# An antibody Fv against a PadR domain from a Bathyarchaeota archaeon

The site on this target, a PadR N-terminal domain-containing transcription regulator from a Candidatus Bathyarchaeota archaeon, poses a problem of mixed charge. Arginines and glutamates lie close together on its helices and strands, with a few leucines among them, so a charged group that complements one residue can easily repel its neighbor.

Target sequence: MRRRFARSFMDLLILRMLRREALWGYRMMSLLRTRYGIRVGPPVIYPLLGSMEADGLVESEEVHEGRRRRRVYRATQRGLELVECFESVLSELLRDSI

Starting antibody: VH: DVQLQESGPGLVKPSQSLSLTCSVTGYSITRMAFWNWIRQFPGNKLEWMGYIDNTEVKHYNPSLKNRVSITRDTSKNQFFLKLNSVTAEDTARYYCTRSLGSSRYWGQGTLVTVSA VL: DIVMTQSQKFMSTSVGDRVSITCKASQNIDFVVAWYQQKPGQSPKLLIYSASKRHTGVPDRFTGSGSGTDFTLTINNMKSEDLADYFCQQTYSKPYTFGAGTKLELK

Backbone model:
């Protein structure tokens, strides 16, 4: 159940996390595990992030912390509007007693 | 309750730099958001000038041909516009805004006139 | 750059009318369009985001529609307080761009 659910909504879960702060891939994997119980590794998340960036939902930049380089991702305005539309649909579904 | 207020000189001479401050209350500029400058010309045309985000990533409208700089001071909770080499065509009302998806807050705007 | 075209600069209307203001994008921008209202001496105020979603506190008589390239803001039962300039904006890709605006005037 969780694996199938995660595959359907991974873009939106990532965008929800990026709405709070810019993140790098390992931090996103950690948050997916601790918040949602979803375990994904680099072979899953990095192609997804690349696809999301190609679609204009996220942007990335290399950031230097001393000598270390990390690719940091952030949501775009377009990505934020997409997740807000999704949340609106979910809210209506959850309020619907039928 | 987020509020934005623009401040700075209302008159700037041609070839000089325009410098404006946006003072933000009710929300830390270190939290996730896009901090924009938008100007409105005589005749009502609106132009997005660029933004600085909470991690200091900057994007500028290419139409400004590298004349624009947007910076911030987190200790004062302010962000700034600098526009170099101004001409009369830069006369406009300048707004600072906060955007985050559907959340859009605008300052009152400040009129800047470029005149000899 | 994505050009947002509001073909009518002025529209004459009467209280109680149904008014439709159009905005056309130079390319497909999905639904990533906002509509703003601006009254004299005021900053623009968000009415509609994501093409059709009303911002908090916006009256039901304001509706947004469209997708792709063609977008419409409709005011049902127009009121005197709705006399203003109306702008569309895309935030699909940078640089973000606005339409030139449509001014509603009384007949």
């Amino acid at each position: 159940m969780r694996r199938r659910f995660a595959r359907s909504f991974m873009d939106l879960l990532i965008l929800r996390m990026l709405r709070r702060e810019a993140l790098w891939g390992y931090r996103m994997m950690s948050l997916l595990r601790t918040r949602y119980g979803i375990r994904v590794g680099p072979p899953v998340i990095y192609p997804l992030l690349g696809s999301m960036e190609a679609d204009g939902l996220v942007e990335s930049e290399e950031v230097h912390e001393g000598r270390r380089r990390r690719r940091v991702y952030r949501a775009t305005q377009r990505g934020l509007e997409l997740v807000e539309c999704f949340e609106s649909v979910l809210s209506e579904l959850l309020r619907d007693s039928i | 309750d987020v509020q934005l207020q623009e401040s700075g000189p209302g008159l700037v001479k041609p070839s000089q730099s325009l410098s404006l401050t946006c003072s933000v209350t009710g929300y830390s500029i270190t939290r996730m958001a896009f901090w924009n400058w938008i100007r409105q010309f005589p005749g009502n045309k609106l132009e997005w000038m660029g933004y600085i985000d909470n991690t200091e990533v900057k994007h500028y409208n290419p139409s400004l041909k590298n004349r624009v700089s947007i910076t911030r001071d987190t200790s004062k909770n302010q962000f700034f516009l600098k526009l170099n080499s101004v001409t009369a065509e830069d006369t406009a009302r300048y707004y600072c805004t906060r955007s985050l998806g559907s959340s859009r807050y605008w300052g009152q705007g400040t009129l800047v006139t470029v005149s000899a | 750059d994505i050009v947002m075209t509001q073909s009518q600069k002025f529209m004459s209307t009467s209280v109680g009318d149904r008014v439709s203001i159009t905005c056309k994008a130079s390319q497909n921008i999905d639904f990533v369009v906002a509509w703003y209202q601006q009254k004299p001496g005021q900053s623009p105020k968000l009415l509609i985001y994501s093409a059709s979603k009303r911002h908090t506190g916006v009256p039901d008589r304001f509706t947004g529609s469209g997708s792709g390239t063609d977008f419409t803001l409709t005011i049902n039962n127009m009121k005197s307080e709705d006399l203003a300039d109306y702008f569309c904006q895309q935030t699909y890709s940078k640089p973000y761009t606005f339409g030139a605006g449509t001014k509603l005037e009384l007949k």

Nothing here was measured: every structure and every effect on binding was computed. Antibody residues carry the prefix H: (heavy chain) or L: (light chain) and are numbered sequentially along each chain, not by an antibody numbering scheme. Residues without a prefix belong to the target. Each design was built on, and compared with, the current lead, which at first was the starting antibody.

## L:Tyr92 to Arg

L:Tyr92, in CDR-L3, lay against Arg78 and hydrogen-bonded to it. Replacing it with arginine was computed to be unfavorable. The new side chain still rested on Arg78, but the hydrogen bond gave way to a close approach of positive charges, which probably accounted for the loss.

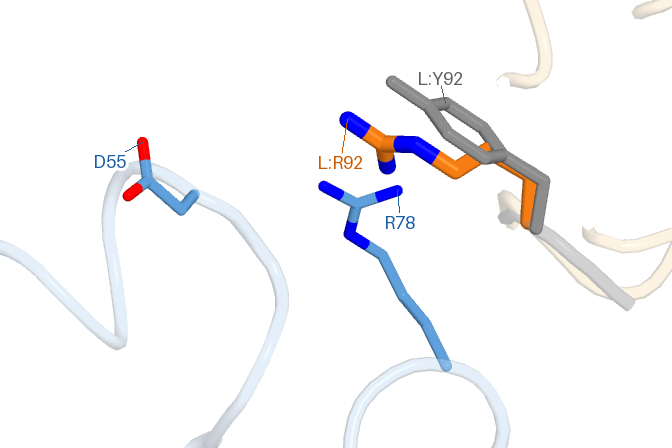
L:Tyr92 to Arg near Asp55 and Arg78, with the old side chain gray, the new one orange and target residues blue. The close-ups each come from a single predicted structure, whose polar contacts are dashed; some don't hold up in repeat predictions, and the text doesn't count them.

## H:Ser99 to Thr and L:Ser93 to Glu

H:Ser99, in CDR-H3, only grazed Gln77, and L:Ser93, in CDR-L3, had no lasting contact with the target. The double mutant was predicted to bind more tightly and became the current lead.

H:Thr99 still just brushed Gln77, while L:Glu93 came within marginal reach of Arg78. L:Thr91 now packed against Gln77 as H:Phe34 eased away from it, and L:Tyr92 gained a backbone hydrogen bond to Arg78. An acid near Arg78 may have helped, but neither mutation was tested alone.

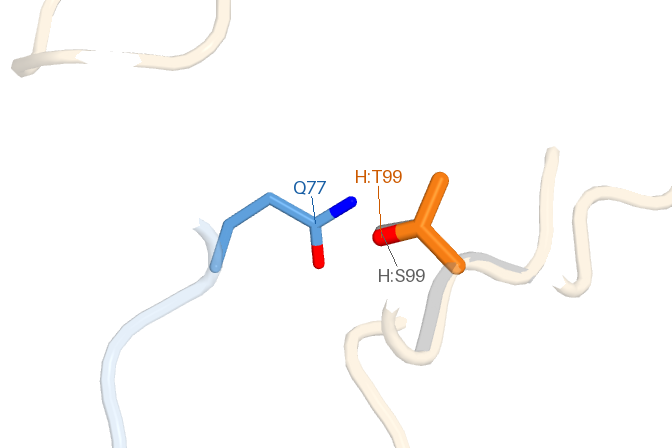
H:Ser99 to Thr, shown with Gln77.

## H:Ser102 to His and H:Arg104 to Tyr

In CDR-H3, H:Ser102 hydrogen-bonded to Glu84 through both backbone and side chain, and H:Arg104 formed a salt bridge with Glu81. Predicted affinity fell sharply when both were replaced. The antibody could no longer be placed reliably on the target. Losing the positive partner of Glu81 and adding bulk beside Glu84 were both plausible causes.

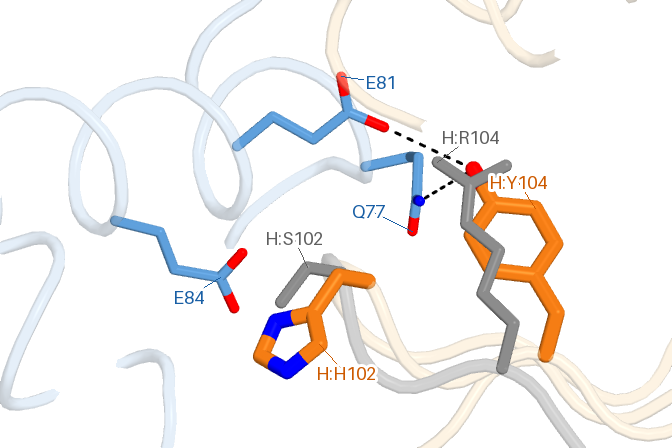
H:Ser102 to His and H:Arg104 to Tyr, shown with Gln77, Glu81 and Glu84.

## H:Tyr51 to Arg

H:Tyr51, in CDR-H2, made only glancing contact with Glu59. Arginine here was expected to hurt, and the current lead was kept.

H:Arg51 did form a salt bridge with Glu59, and L:Asp30 gained one with Arg78, while L:Tyr92 lost its backbone hydrogen bond. These contacts did not readily explain the outcome. Glu59 already had a partner in L:Lys94, so another cation may have added too little to make up for the lost aromatic ring.

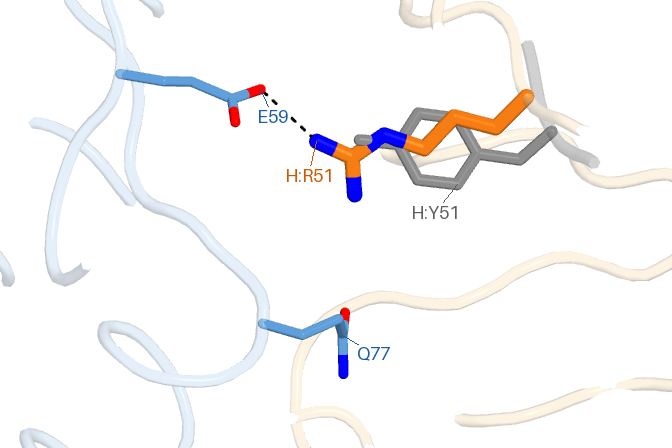
H:Tyr51 to Arg, shown with Glu59 and Gln77.

## H:Phe34 to Asn and L:Tyr92 to Arg

H:Phe34, in CDR-H1, lightly touched Ala75, Gln77 and Leu80, while L:Tyr92 held Arg78 by packing and by backbone and side-chain hydrogen bonds. Together the mutations were predicted to impair binding.

H:Asn34 hydrogen-bonded to Arg74, and the neighboring heavy-chain contacts rearranged. L:Arg92 again put like charges together at Arg78, and L:Thr91 lost its hydrogen bond to Glu81. The result was consistent with the earlier penalty for L:Arg92, leaving the effect of the asparagine unresolved.

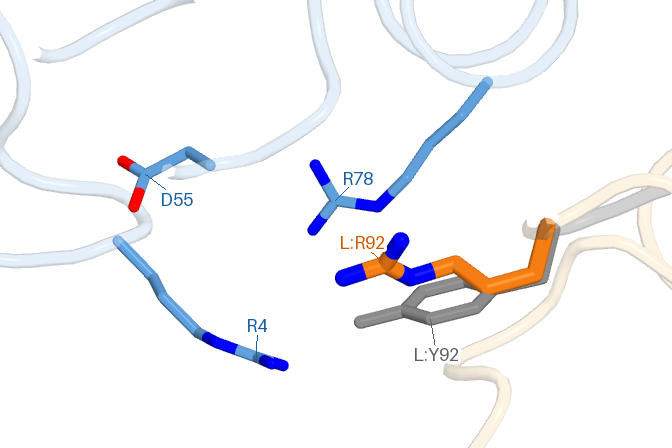
L:Tyr92 to Arg, shown with Arg4, Asp55 and Arg78.

## H:Arg31 to Thr

H:Arg31, in CDR-H1, had no persistent contact with the target. With threonine in its place, predicted affinity was essentially unchanged, and the mutation was not carried forward. H:Thr31 made no lasting contact either, suggesting that this position lay outside the working interface.

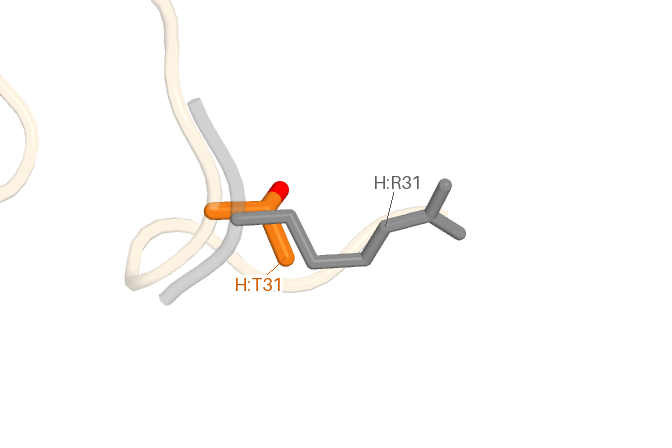
H:Arg31 to Thr, with no target residue close enough to be drawn.

## L:Ser50 to Asp

The hydroxyl of L:Ser50, in CDR-L2, hydrogen-bonded to Glu81. Aspartate was computed to be strongly unfavorable, and no dependable model of the complex emerged. The likely reason was that a hydrogen-bond donor had been replaced by a negative charge facing the carboxylate of Glu81.

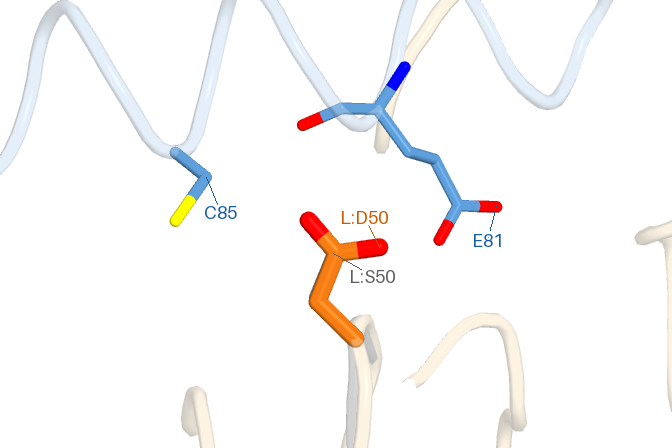
L:Ser50 to Asp, laid onto the earlier design's pose, with Glu81 and Cys85.

## H:Met32 to Ile and H:Phe34 to Tyr

In CDR-H1, H:Met32 rested on Arg19 and Arg20, and H:Phe34 skimmed Ala75, Gln77 and Leu80. This design was predicted to bind more weakly than the current lead.

H:Ile32 extended its packing to Glu21, and H:Tyr34 hydrogen-bonded to the backbone of Ala75. H:Val57 also reached Glu61, and L:Ser50 added a backbone hydrogen bond to Glu81. Against these gains, L:Tyr92 lost its backbone hydrogen bond to Arg78. The contacts offered no clear explanation, and neither mutation could be singled out.

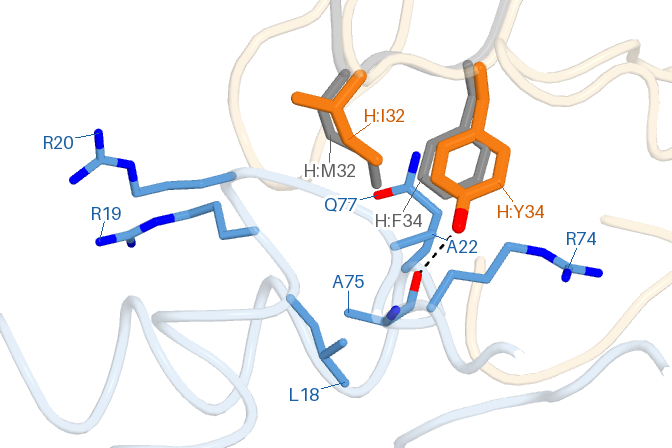
H:Met32 to Ile and H:Phe34 to Tyr, with target residues including Arg19, Arg20, Ala75 and Gln77.

## H:Met32 to His

H:Met32, the side chain lying across Arg19 and Arg20, was next changed on its own. Predicted affinity fell. Histidine kept that packing and added a hydrogen bond to the backbone of Leu18, but the L:Tyr92 backbone again lost its bond to Arg78. Flexible methionine may fit this surface more easily than a rigid ring or a branched side chain.

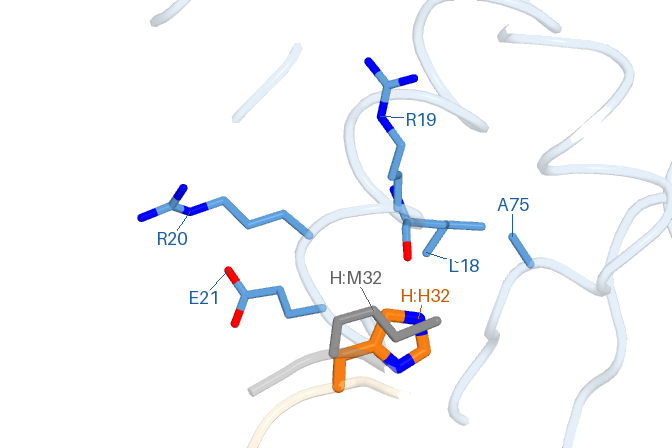
H:Met32 to His, with target residues including Leu18, Arg19 and Arg20.

## L:Ser50 to Asp and L:Thr91 to Ser

Both original residues hydrogen-bonded to Glu81, and L:Thr91, in CDR-L3, also packed against Gln77. The combination was expected to hurt severely, and its binding mode was left uncertain. L:Asp50 alone had been enough for a large predicted loss, so this showed only that L:Ser91 did not rescue it.

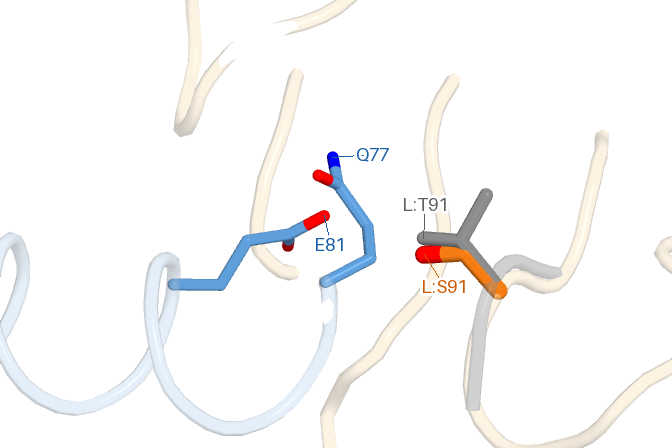
L:Thr91 to Ser, laid onto the earlier design's pose, with Gln77 and Glu81.

## L:Thr91 to Arg

L:Thr91 sat against Gln77 with its hydroxyl bonded to Glu81. The arginine variant was predicted to bind far more weakly and had no trustworthy docked position. Although its charge complemented Glu81, arginine was probably too long for a spot where threonine already reached the target.

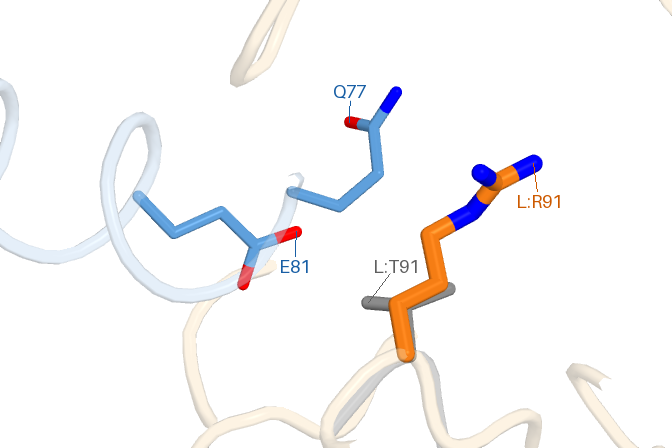
L:Thr91 to Arg, shown with Gln77 and Glu81.

## H:Ser102 to Glu

H:Ser102 engaged Glu84 with its backbone and its hydroxyl. Glutamate was predicted to impair binding greatly. The backbone hydrogen bond survived and the new side chain lay against Glu84, but this brought their carboxylates close together, and the antibody shifted on the target. Charge repulsion, perhaps with crowding, was the likely cause.

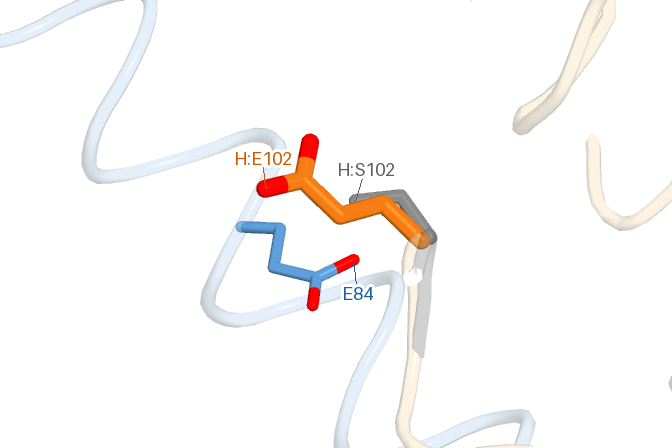
H:Ser102 to Glu, shown with Glu84.

## L:Tyr49 to Ser

L:Tyr49, a framework residue just before CDR-L2, was in marginal contact with Glu84. Serine was computed to be favorable, and this design became the current lead.

L:Ser49 had no stable contact with the target, and L:Tyr92 lost its side-chain hydrogen bond to Arg78, so the contact changes did not account for the gain. Removing the ring may have left nearby residues more room around Glu84.

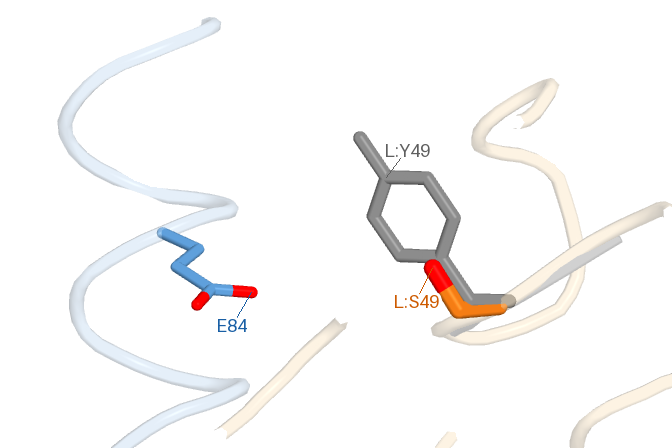
L:Tyr49 to Ser, shown with Glu84.

## L:Lys94 to Arg

L:Lys94, in CDR-L3, formed a salt bridge with Glu59. Predicted affinity rose with arginine, and the mutation was carried forward into a new lead. The salt bridge remained, while H:Phe34 stopped packing against Thr76. The flat guanidinium group, with its additional hydrogen-bond donors, may have paired with the carboxylate better than the lysine amine did.

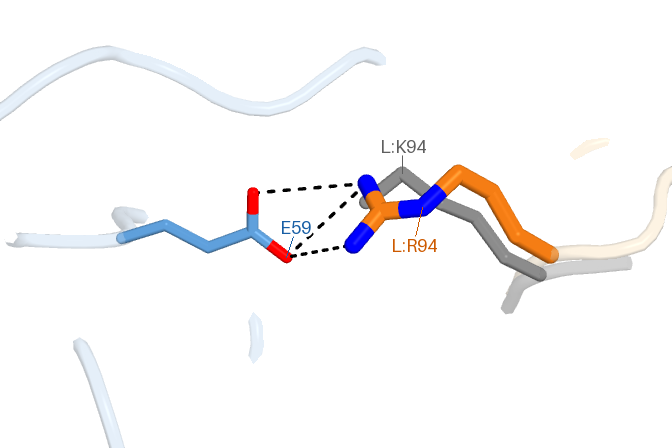
L:Lys94 to Arg, shown with Glu59.

## H:Ser102 to Gly and L:Val32 to Ile

H:Ser102 was hydrogen-bonded to Glu84, and L:Val32, in CDR-L1, lightly brushed Arg78 and Glu81. The pair was computed to be about neutral, so the current lead stayed.

H:Gly102 kept the backbone bond to Glu84 but lacked the hydroxyl, and a salt bridge that L:Lys53 had by then formed with Glu84 was lost. L:Ile32 packed more fully against Arg78 and Glu81. These gains and losses may have cancelled, or each may have mattered little.

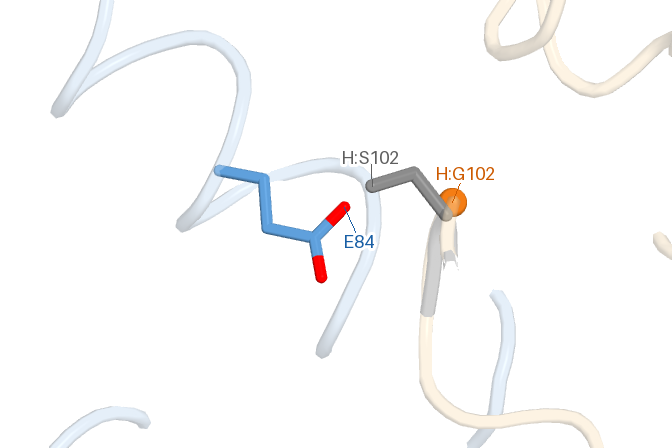
H:Ser102 to Gly, shown with Glu84.

## H:His59 to Gln and H:Thr99 to Glu

H:His59, in CDR-H2, made no sustained contact with the target, and H:Thr99 just reached Gln77. The two mutations together were expected to hurt and were not kept.

Neither new side chain gained a contact, and the salt bridge between L:Lys53 and Glu84 disappeared. An extra acid in CDR-H3, the loop facing Glu81 and Glu84, may have been responsible, although H:Gln59 could not be excluded.

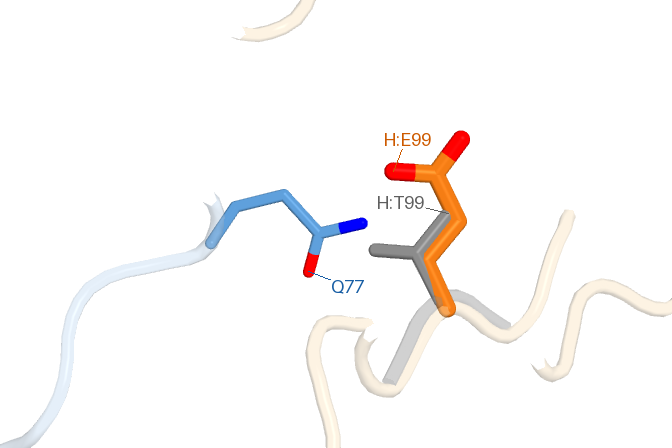
H:Thr99 to Glu, shown with Gln77.

## The best design

The best design overall was the lead that resulted from L:Lys94 to Arg, which also carried H:Ser99 to Thr, L:Ser93 to Glu and L:Tyr49 to Ser. It was predicted to bind much more tightly than the starting antibody, and its interface was modelled with confidence.

Final antibody: VH: DVQLQESGPGLVKPSQSLSLTCSVTGYSITRMAFWNWIRQFPGNKLEWMGYIDNTEVKHYNPSLKNRVSITRDTSKNQFFLKLNSVTAEDTARYYCTRTLGSSRYWGQGTLVTVSA VL: DIVMTQSQKFMSTSVGDRVSITCKASQNIDFVVAWYQQKPGQSPKLLISSASKRHTGVPDRFTGSGSGTDFTLTINNMKSEDLADYFCQQTYERPYTFGAGTKLELK

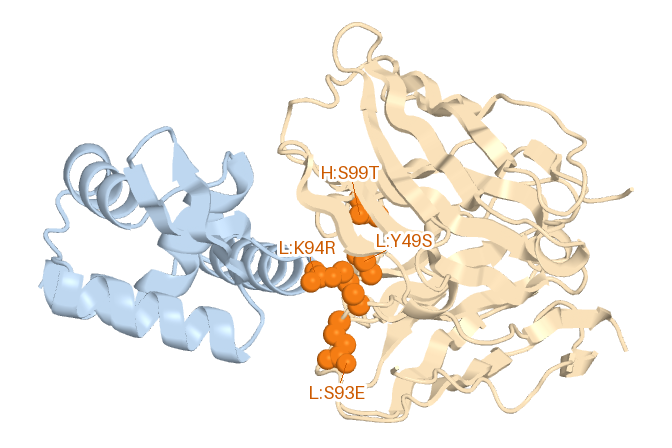
The whole final complex, with the target pale blue, the antibody pale orange and the side chains that differ from the start as orange spheres.

## What this target wants from a binder

The predictions favored keeping the polar network around Glu81 and Glu84. Glu81 took hydrogen bonds from the small hydroxyl residues L:Ser50 and L:Thr91 and a salt bridge from H:Arg104. Glu84 paired with H:Ser102 and L:Lys53. A small, uncharged residue suited H:102, where glycine was tolerated alongside L:Ile32. The largest predicted losses all arose in this region, including those from an acid at L:50 or H:102 and from a long arginine at L:91.

Arg78 was better served by tyrosine than by arginine at L:92, and Glu59 by arginine than by lysine at L:94. At L:49, small serine was preferred to tyrosine. Other anchors were never mutated, so their preferences remained untested: H:Asp53, H:Thr55 and H:Val57 around Arg74, the H:Gly101 backbone at Gln77, H:Leu100 on Leu80, and L:Phe31 on Glu81, Leu82 and Cys85.

The predictions also favored retaining H:Met32 against Arg19, and H:Tyr51 and H:Phe34 nearby, though the last was never changed alone. New hydrogen bonds or salt bridges from these positions came with weaker predicted binding. Overall, the models favored refining existing pairings while avoiding like charges beside Arg78, Glu81 and Glu84 and extra bulk where a small side chain already fit.